# Substitutions in an antibody Fv modelled against ferrous iron transport protein A

The target is ferrous iron transport protein A from Eubacteriales.

Target sequence: MPLIMAETGKCYTVKEIRGGKEAKHRLEKLGFVEGAAIEIISRQGGNTIVKVFECRVAIGAGMATKIIV

Starting Fv, numbered sequentially along each chain: VH: EVQLVESGGGLVKPGGSLKLSCAASGFTFEDHIMSWVRQTPEKRLEWVAMIFPDGSRTYYPDSVKGRFTISRDNAKNTLYLQMSSLRSEDTAMYYCARPISSDKHQYWGQGTLVTVSS VL: DIQMTQSPASQSASLGESVTITCLASQTISGALAWYQQKPGKSPQLLIYAADRLADGVPSRFSGSGSGTKFSFKISSLQAEDFVSYYCQQLYSLPYTFGGGTKLEIK

Folding the sequences together gives this model.
């Protein structure tokens, strides 16, 4: 399912990154690689706060639809 | 063709230092997380370092923290591992690796051997 | 640290048989598990990521399953080239620990 649909307080594994080449590069630079563990910390104003590789990252709704867990 | 080529291994006495290099080609190096993984003589695999694409974040297990430093030079497409205060348990084959990405590939070099012995 | 207990340490089997290798995590790793193959004298090569997804170019006779703490890796219809070593690795939390490995030997 897309990350935007994921439950707050739960952990997931990145299964796929969708979208164009530029979107994939941006997400991968933030640590969103296939097989990586992510934790959904909170949601605020259309943003999803996630933890990946010990870093908290804010992901907008458009980018959160491209991360499949 | 993606290639990762490690160098800088060798024989060193306990307490000594070595700097390993990994020359990368065939992909946009600056876009990727990079790692070092080692394999002991007993064939155990151990993750030893990870670095973010811009070099801003580095991570280590407690076994090497404070003794090893991962770094990168994106202009030279080169990954480094500075090792100091080496111990006999650091003897291993050291592999440079690019973790799996959206192309569904992971890449490893052939490794460079580090032997820590009196 | 998350300990990965891989079993068996070695396994004998014949061509055409199926084998299953297990990894147990000391705490949940939420499906963040990879399986590797290592041929003698070579670096490890990724076979499976996210517990059950094949890496590109990996034959379908390889499969993975599990979630939480118990994970299985299966090779169906063993080929001669499959009699090598296999490792699991958790990618859930640092440090990213490996299982102890399984050497697969031909009977």
């Amino acid at each position: 399912m897309p990350l935007i649909m994921a439950e707050t307080g739960k952990c997931y594994t990145v299964k796929e990154i969708r979208g164009g080449k530029e979107a994939k590069h941006r997400l991968e630079k933030l640590g969103f690689v296939e097989g990586a563990a992510i934790e959904i910390i909170s949601r605020q104003g259309g943003n999803t706060i996630v933890k990946v590789f010990e870093c908290r990252v804010a992901i907008g709704a458009g980018m959160a639809t491209k991360i499949i867990v | 063709e993606v290639q990762l080529v490690e160098s800088g291994g060798g024989l060193v006495k306990p307490g000594g230092s070595l700097k390993l290099s990994c020359a990368a080609s065939g992909f946009t190096f600056e876009d990727h997380i990079m790692s070092w993984v080692r394999q002991t003589p007993e064939k155990r695999l151990e993750w030893v370092a990870m670095i973010f694409p811009d070099g801003s974040r580095t991570y280590y297990p407690d076994s090497v923290k404070g003794r090893f430093t991962i770094s990168r030079d994106n202009a030279k497409n080169t990954l480094y591992l500075q090792m100091s205060s080496l111990r006999s348990e650091d003897t291993a084959m050291y592999y440079c690796a690019r973790p799996i990405s959206s192309d569904k590939h992971q890449y490893w070099g052939q490794g460079t051997l580090v032997t820590v012995s009196s | 640290d998350i300990q990965m207990t891989q079993s068996p340490a070695s396994q004998s089997a014949s061509l055409g048989e199926s084998v299953t290798i297990t990894c147990l995590a000391s705490q949940t790793i939420s499906g963040a598990l990879a399986w590797y193959q290592q041929k003698p004298g070579k670096s490890p090569q990724l076979l499976i990521y996210a517990a059950d997804r094949l890496a590109d170019g990996v034959p379908s006779r390889f499969s993975g399953s599990g979630s939480g703490t118990k994970f299985s890796f299966k090779i169906s219809s063993l080929q001669a080239e499959d009699f090598v070593s296999y490792y699991c690795q958790q990618l859930y939390s640092l440090p990213y620990t490996f299982g102890g490995g399984t050497k697969l030997e031909i009977k």

All structures and outcomes described here are computational predictions for the binding interface, not measurements.

1. VH E30L + VL Y49P replaces a glutamate that grazes target Lys29 and a framework tyrosine that rests against target Glu34 and hydrogen-bonds to it. The variant is predicted to bind less avidly than the starting design, which remains the current lead. No reliable complex emerges. Proline lacks the tyrosine's ring surface and hydroxyl and may distort the framework, although either substitution could be responsible.

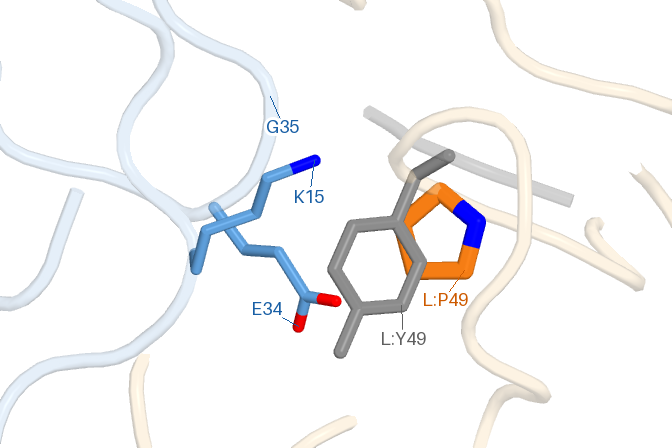
VL Y49P near target Lys15, Glu34 and Gly35, with the old side chain gray, the new one orange and target residues blue. Throughout, dashed lines are the polar contacts of just the one model drawn; the discussion ignores those that don't recur across predictions.

2. VH S101D + S102R alters CDR-H3, where Ser101 skims target Glu28 and Glu34, and Ser102 touches target Lys24 and hydrogen-bonds to Glu28. According to the prediction, the pair makes the binder worse at holding the target. Its placement is uncertain, but aspartate beside glutamates and arginine beside a lysine could both cause repulsion.

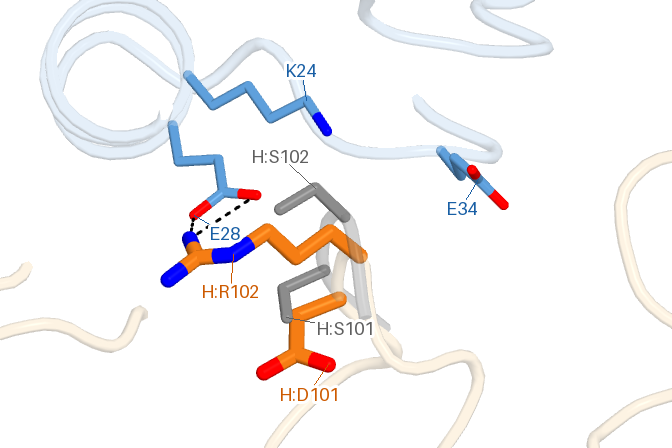
VH S101D + S102R with target Lys24, Glu28 and Glu34.

3. VH H105K + VL L91M changes a histidine without stable target contact and a CDR-L3 leucine that brushes target Gly35 and Ala37. The predicted result is binding on par with the current lead, which is retained. Lysine stays clear of the target and methionine keeps the leucine's light contacts, which may explain the tolerance. VL Ser30 loses its backbone hydrogen bond to target Thr13 without evident net cost.

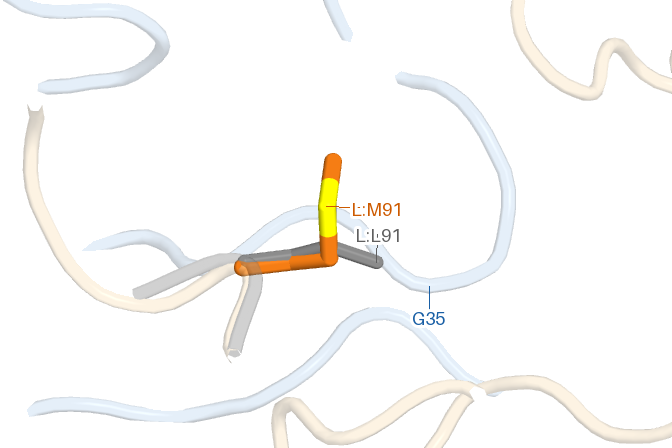
VL L91M beside target Gly35.

4. VH K104G + VL R53N replaces a CDR-H3 lysine marginally touching target Glu34 and a CDR-L2 arginine lying against target Lys15. The pair is of interest because it is predicted to impair binding. The model yields no dependable pose. Glycine might loosen CDR-H3 and forfeit attraction to Glu34, but the two effects cannot be separated.

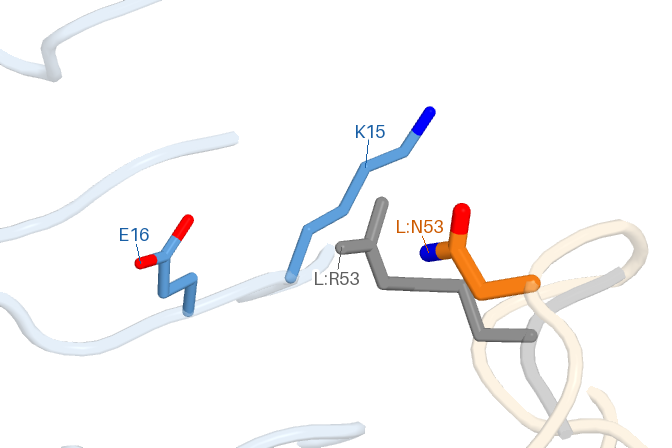
VL R53N with target Lys15 and Glu16.

5. VH E30R + VL G31P changes residues at the fringes of target Lys29 and Thr13, respectively. This variant is expected to bind less avidly than the current lead, and its position on the target is unresolved. Arginine could repel Lys29, while proline may restrict the CDR-L1 backbone that hydrogen-bonds to the target's strand.

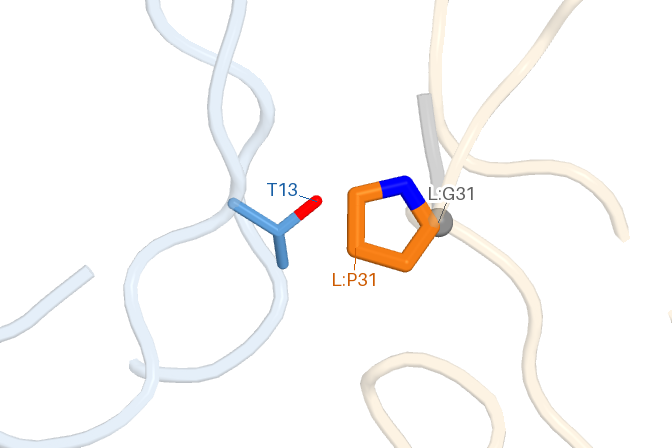
VL G31P beside target Thr13.

6. VH D31Y + P99R replaces a CDR-H1 aspartate salt-bridged to target Lys29 and a CDR-H3 proline with no lasting target contact. According to the prediction, the binder becomes far better at holding the target, and this design is the new lead. VH Tyr31 lies against His25 in the target's helix, while VH Arg99 reaches target Val33 and Phe53. VH Ile33 also meets Val33, and the VH Ser102 backbone bonds to target Glu34. VL Tyr49 trades its hydrogen bond to Glu34 for one to the target's Lys15 backbone, and VL Tyr92 leaves target Ala37. Broader packing probably outweighs the lost salt bridge, though neither substitution can be credited alone.

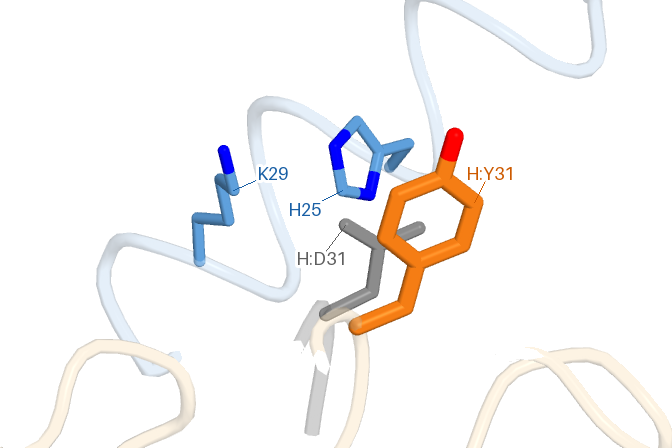
VH D31Y with target His25 and Lys29.

7. VL R53S removes the arginine pressed against the like-charged target Lys15. The prediction is a tighter binder than the current lead, so the substitution is carried forward. Serine only grazes Lys15, while VL Tyr49 settles against that lysine and VL Ala50 against target Thr13. VH Ser102 loses a hydrogen bond to target Glu28. Relief of repulsion and crowding is the likely benefit. Asparagine also removed this charge in step 4, but alongside VH K104G and in an earlier design.

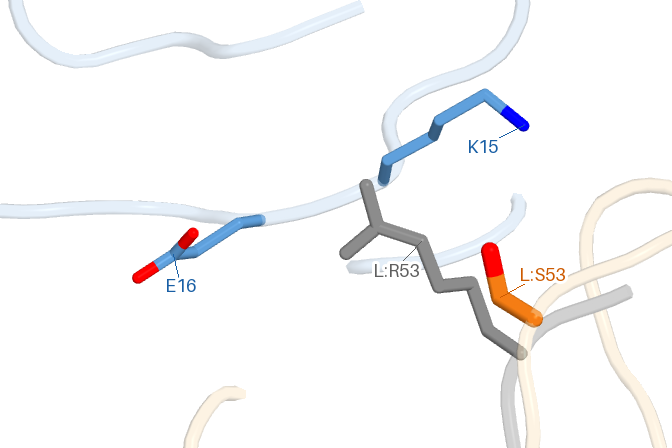
VL R53S with target Lys15 and Glu16.

8. VH T28D changes a CDR-H1 threonine that has no persistent contact with the target. The substitution is notable because it is predicted to leave binding about unchanged, and it is not kept. Aspartate just reaches target Lys21, and VH Tyr31 gains contact with target Lys29. Such a peripheral charge pairing is probably too exposed to contribute much.

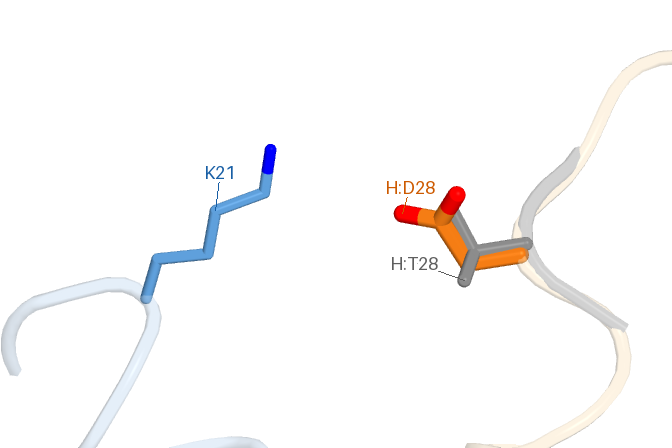
VH T28D near target Lys21.

9. VH F52M + S102G replaces a CDR-H2 phenylalanine lying against target Gly31 and Phe53, and the serine that touches target Lys24 and bonds to Glu34. The variant is predicted to bind less avidly than the current lead. Methionine keeps only Phe53, and glycine gives up Lys24. New hydrogen bonds, from the glycine backbone to target Glu28 and from VH Arg57 to the Phe53 backbone, apparently do not repay the lost packing.

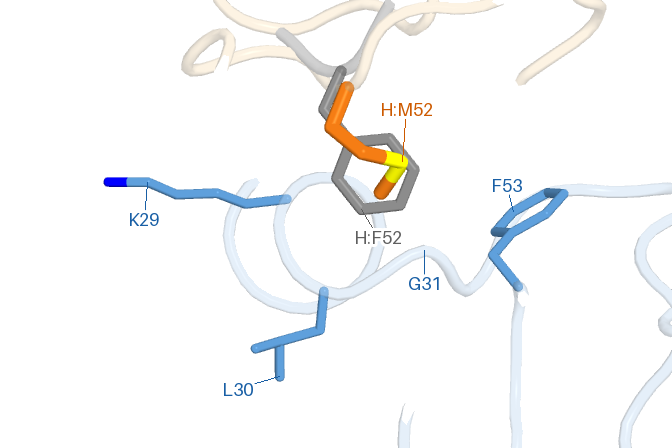
VH F52M with target Lys29, Leu30, Gly31 and Phe53.

10. VH R57E + S101Y changes a CDR-H2 arginine resting on target Cys55 and the serine bordering target Glu28 and Glu34. According to the prediction, the binder becomes far worse at holding the target. No trustworthy complex forms in the model. The new glutamate might be repelled by nearby target Glu54, and tyrosine may be too bulky for the serine's place.

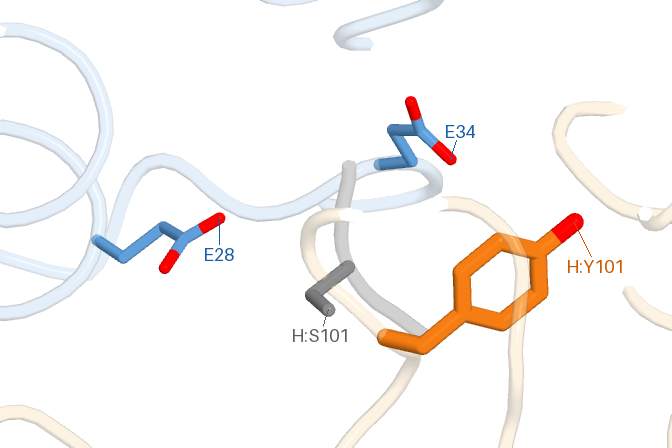
VH S101Y with target Glu28 and Glu34.

11. VH Q106E + VL L94N replaces a CDR-H3 glutamine without steady target contact and a CDR-L3 leucine that skims target Glu54. The computed outcome is a binder likely tighter than the current lead, and both substitutions are carried forward. Neither position gains a contact, although VH Tyr59 now lies against Glu54 and VH Ile33 leaves target Phe53. Polar asparagine may suit an acidic neighbour better than leucine, but the contacts do not clearly explain the gain.

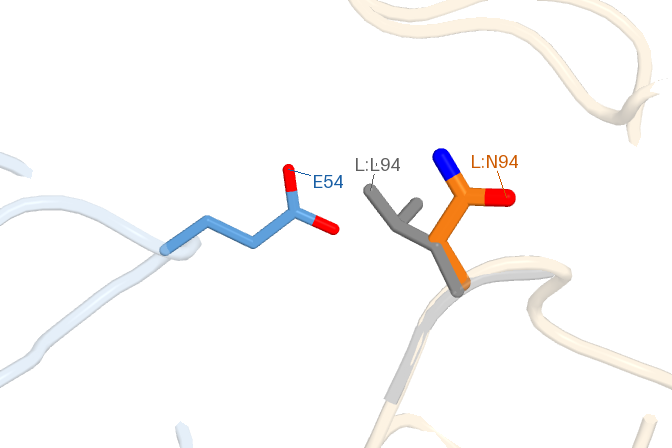
VL L94N beside target Glu54.

12. VH R57V + VL A32L replaces the arginine on target Cys55 and a CDR-L1 alanine whose backbone hydrogen-bonds to target Thr13. The pair merits attention because it is predicted to impair binding severely. The Fv cannot be placed with confidence. Valine lacks arginine's reach, and leucine may crowd the close approach that the backbone bond requires.

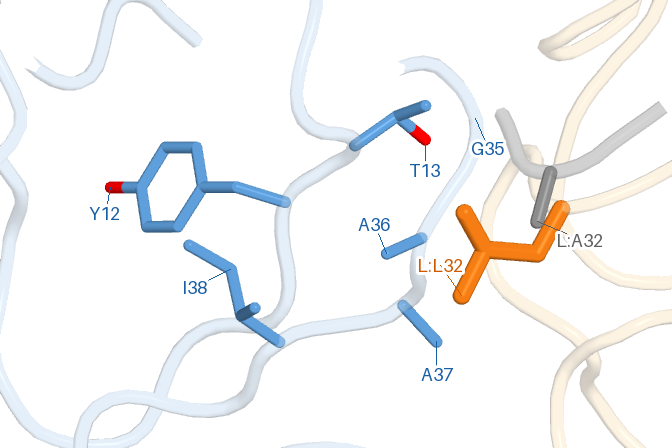
VL A32L with target Tyr12, Thr13, Gly35, Ala36, Ala37 and Ile38.

13. VH I33H + K104N changes a CDR-H1 isoleucine seated against target Val33 and the lysine that now grazes target Lys15 and Glu16. This variant is expected to bind far less avidly than the current lead. Histidine only brushes target Glu28, Gly31 and Val33, asparagine makes no stable contact, and VH Phe52 loses target Leu30. VL Gly31 gains a backbone bond to target Thr13. A polar ring probably fits this hydrophobic patch poorly, though losing the lysine may also matter, as in step 4.

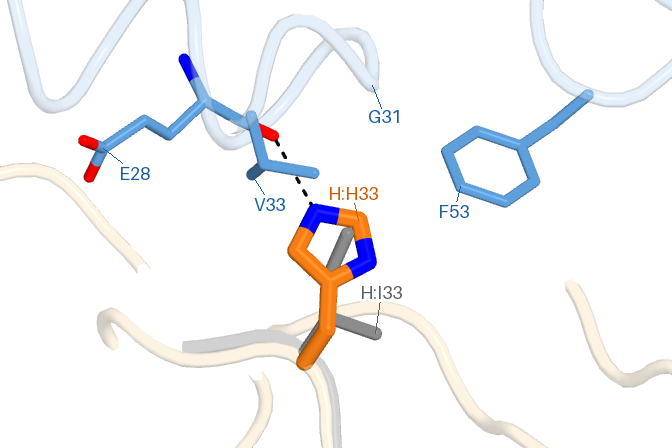
VH I33H with target Glu28, Gly31, Val33 and Phe53.

14. VL Y92N removes a CDR-L3 ring that covers target Cys11. According to the prediction, the binder is no better or worse at holding the target, and the lead stands. Asparagine lightly touches target Ala37. VL Ser30 loses its hydrogen bond to the Cys11 backbone, while the VH Ile33 backbone gains one to target Glu28. The Cys11 contacts therefore seem replaceable.

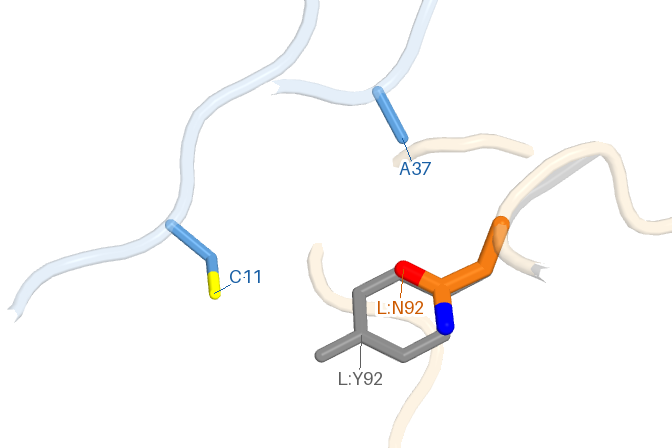
VL Y92N with target Cys11 and Ala37.

15. VH H105D + VL G31D places aspartate at a position clear of the target and at the glycine bordering target Thr13. The predicted result is a looser binder than the current lead. VH Asp105 makes no steady contact, yet VL Asp31 hydrogen-bonds to Thr13 and forms a salt bridge with target Lys15. These contacts do not explain the decline, which might reflect backbone strain or the cost of stripping water from a charge.

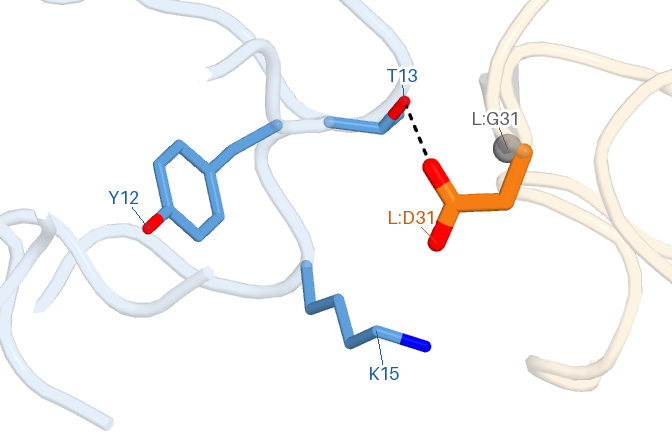
VL G31D with target Tyr12, Thr13 and Lys15.

16. VL S30L replaces the CDR-L1 serine that hydrogen-bonds to the backbone of target Cys11. The substitution is informative because it is predicted to impair binding. Leucine rests on Cys11 instead. The backbone bond to target Thr13 shifts from VL Ala32 to VL Gly31, and VL Tyr49 and Ala50 lose their packing against target Lys15 and Thr13. New contacts, from the Ala50 backbone to Lys15 and from VH Asp54 to target Lys29, do not appear to compensate. Since step 14 lost the serine's bond harmlessly, this wider displacement is the likelier cause.

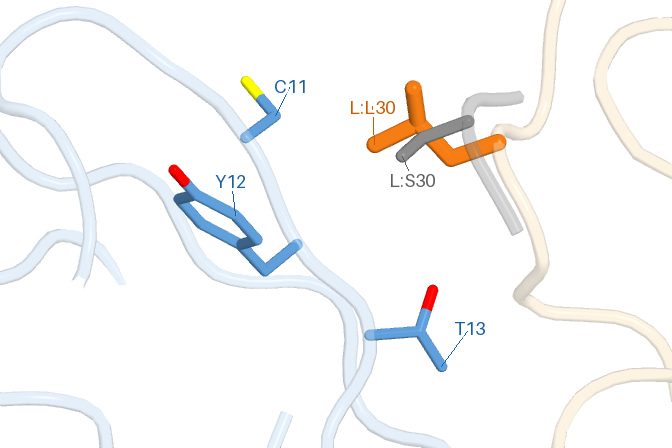
VL S30L with target Cys11, Tyr12 and Thr13.

17. VH S101G + VL S30G trims the serine near target Glu28 and Glu34 and the serine bonded to target Cys11. The variant is predicted to bind less avidly than the current lead. VH Gly101 keeps the faint contacts, whereas VL Gly30 loses steady contact with the target. Greater flexibility in both loops may contribute.

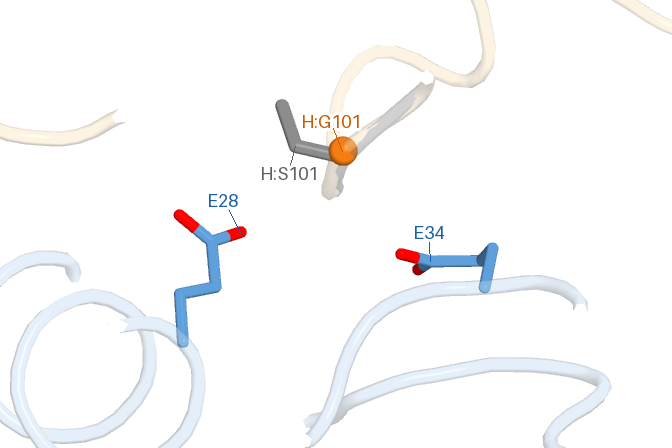
VH S101G with target Glu28 and Glu34.

The best design is the lead from step 11, combining VH D31Y + P99R + Q106E with VL R53S + L94N. Its interface is modelled with confidence, and it is predicted to bind far better than the starting Fv.

Final sequence: VH: EVQLVESGGGLVKPGGSLKLSCAASGFTFEYHIMSWVRQTPEKRLEWVAMIFPDGSRTYYPDSVKGRFTISRDNAKNTLYLQMSSLRSEDTAMYYCARRISSDKHEYWGQGTLVTVSS VL: DIQMTQSPASQSASLGESVTITCLASQTISGALAWYQQKPGKSPQLLIYAADSLADGVPSRFSGSGSGTKFSFKISSLQAEDFVSYYCQQLYSNPYTFGGGTKLEIK

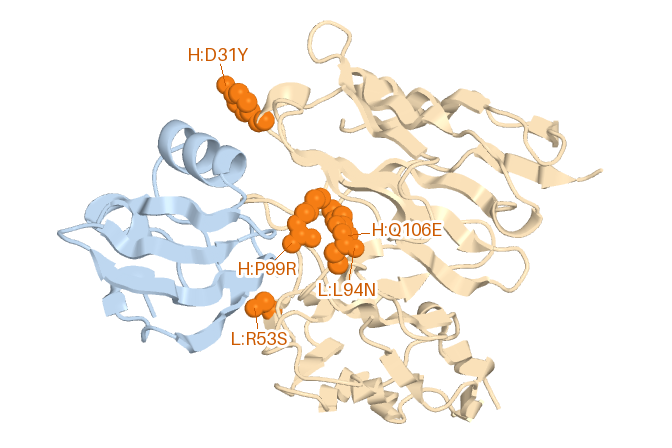
The final complex, with the target pale blue, the binder pale orange and side chains that differ from the start as orange spheres.

The predictions favor broad packing over target Val33, Phe53 and the adjoining helix. VH Ile33 and the long side chain of VH Arg99 cover Val33, while VH Met50, Phe52 and Tyr59 and VL Tyr96 surround Phe53. VH Tyr31 supplies a ring for target His25, and VH Arg57 reaches target Cys55. Small serines at VH 101 and 102 suit the surface around target Lys24, Glu28 and Glu34, with VH Ile100 against Glu34. Most of these preferences rest on paired substitutions or modelled contacts alone.

Along the target's strand from Cys11 to Thr13, the predictions favor compact residues that allow backbone hydrogen bonds: VL Ser30, Gly31 and Ala32. Target Lys15 is best met by VL Tyr49, a salt bridge from VL Asp52 and a small neutral side chain at VL 53. The changes to avoid are positive charge at VL 53, bulk at VL 30 to 32, a polar replacement for VH Ile33 and, more tentatively, loss of VH Arg57 or Lys104. An added salt bridge does not by itself ensure better predicted binding.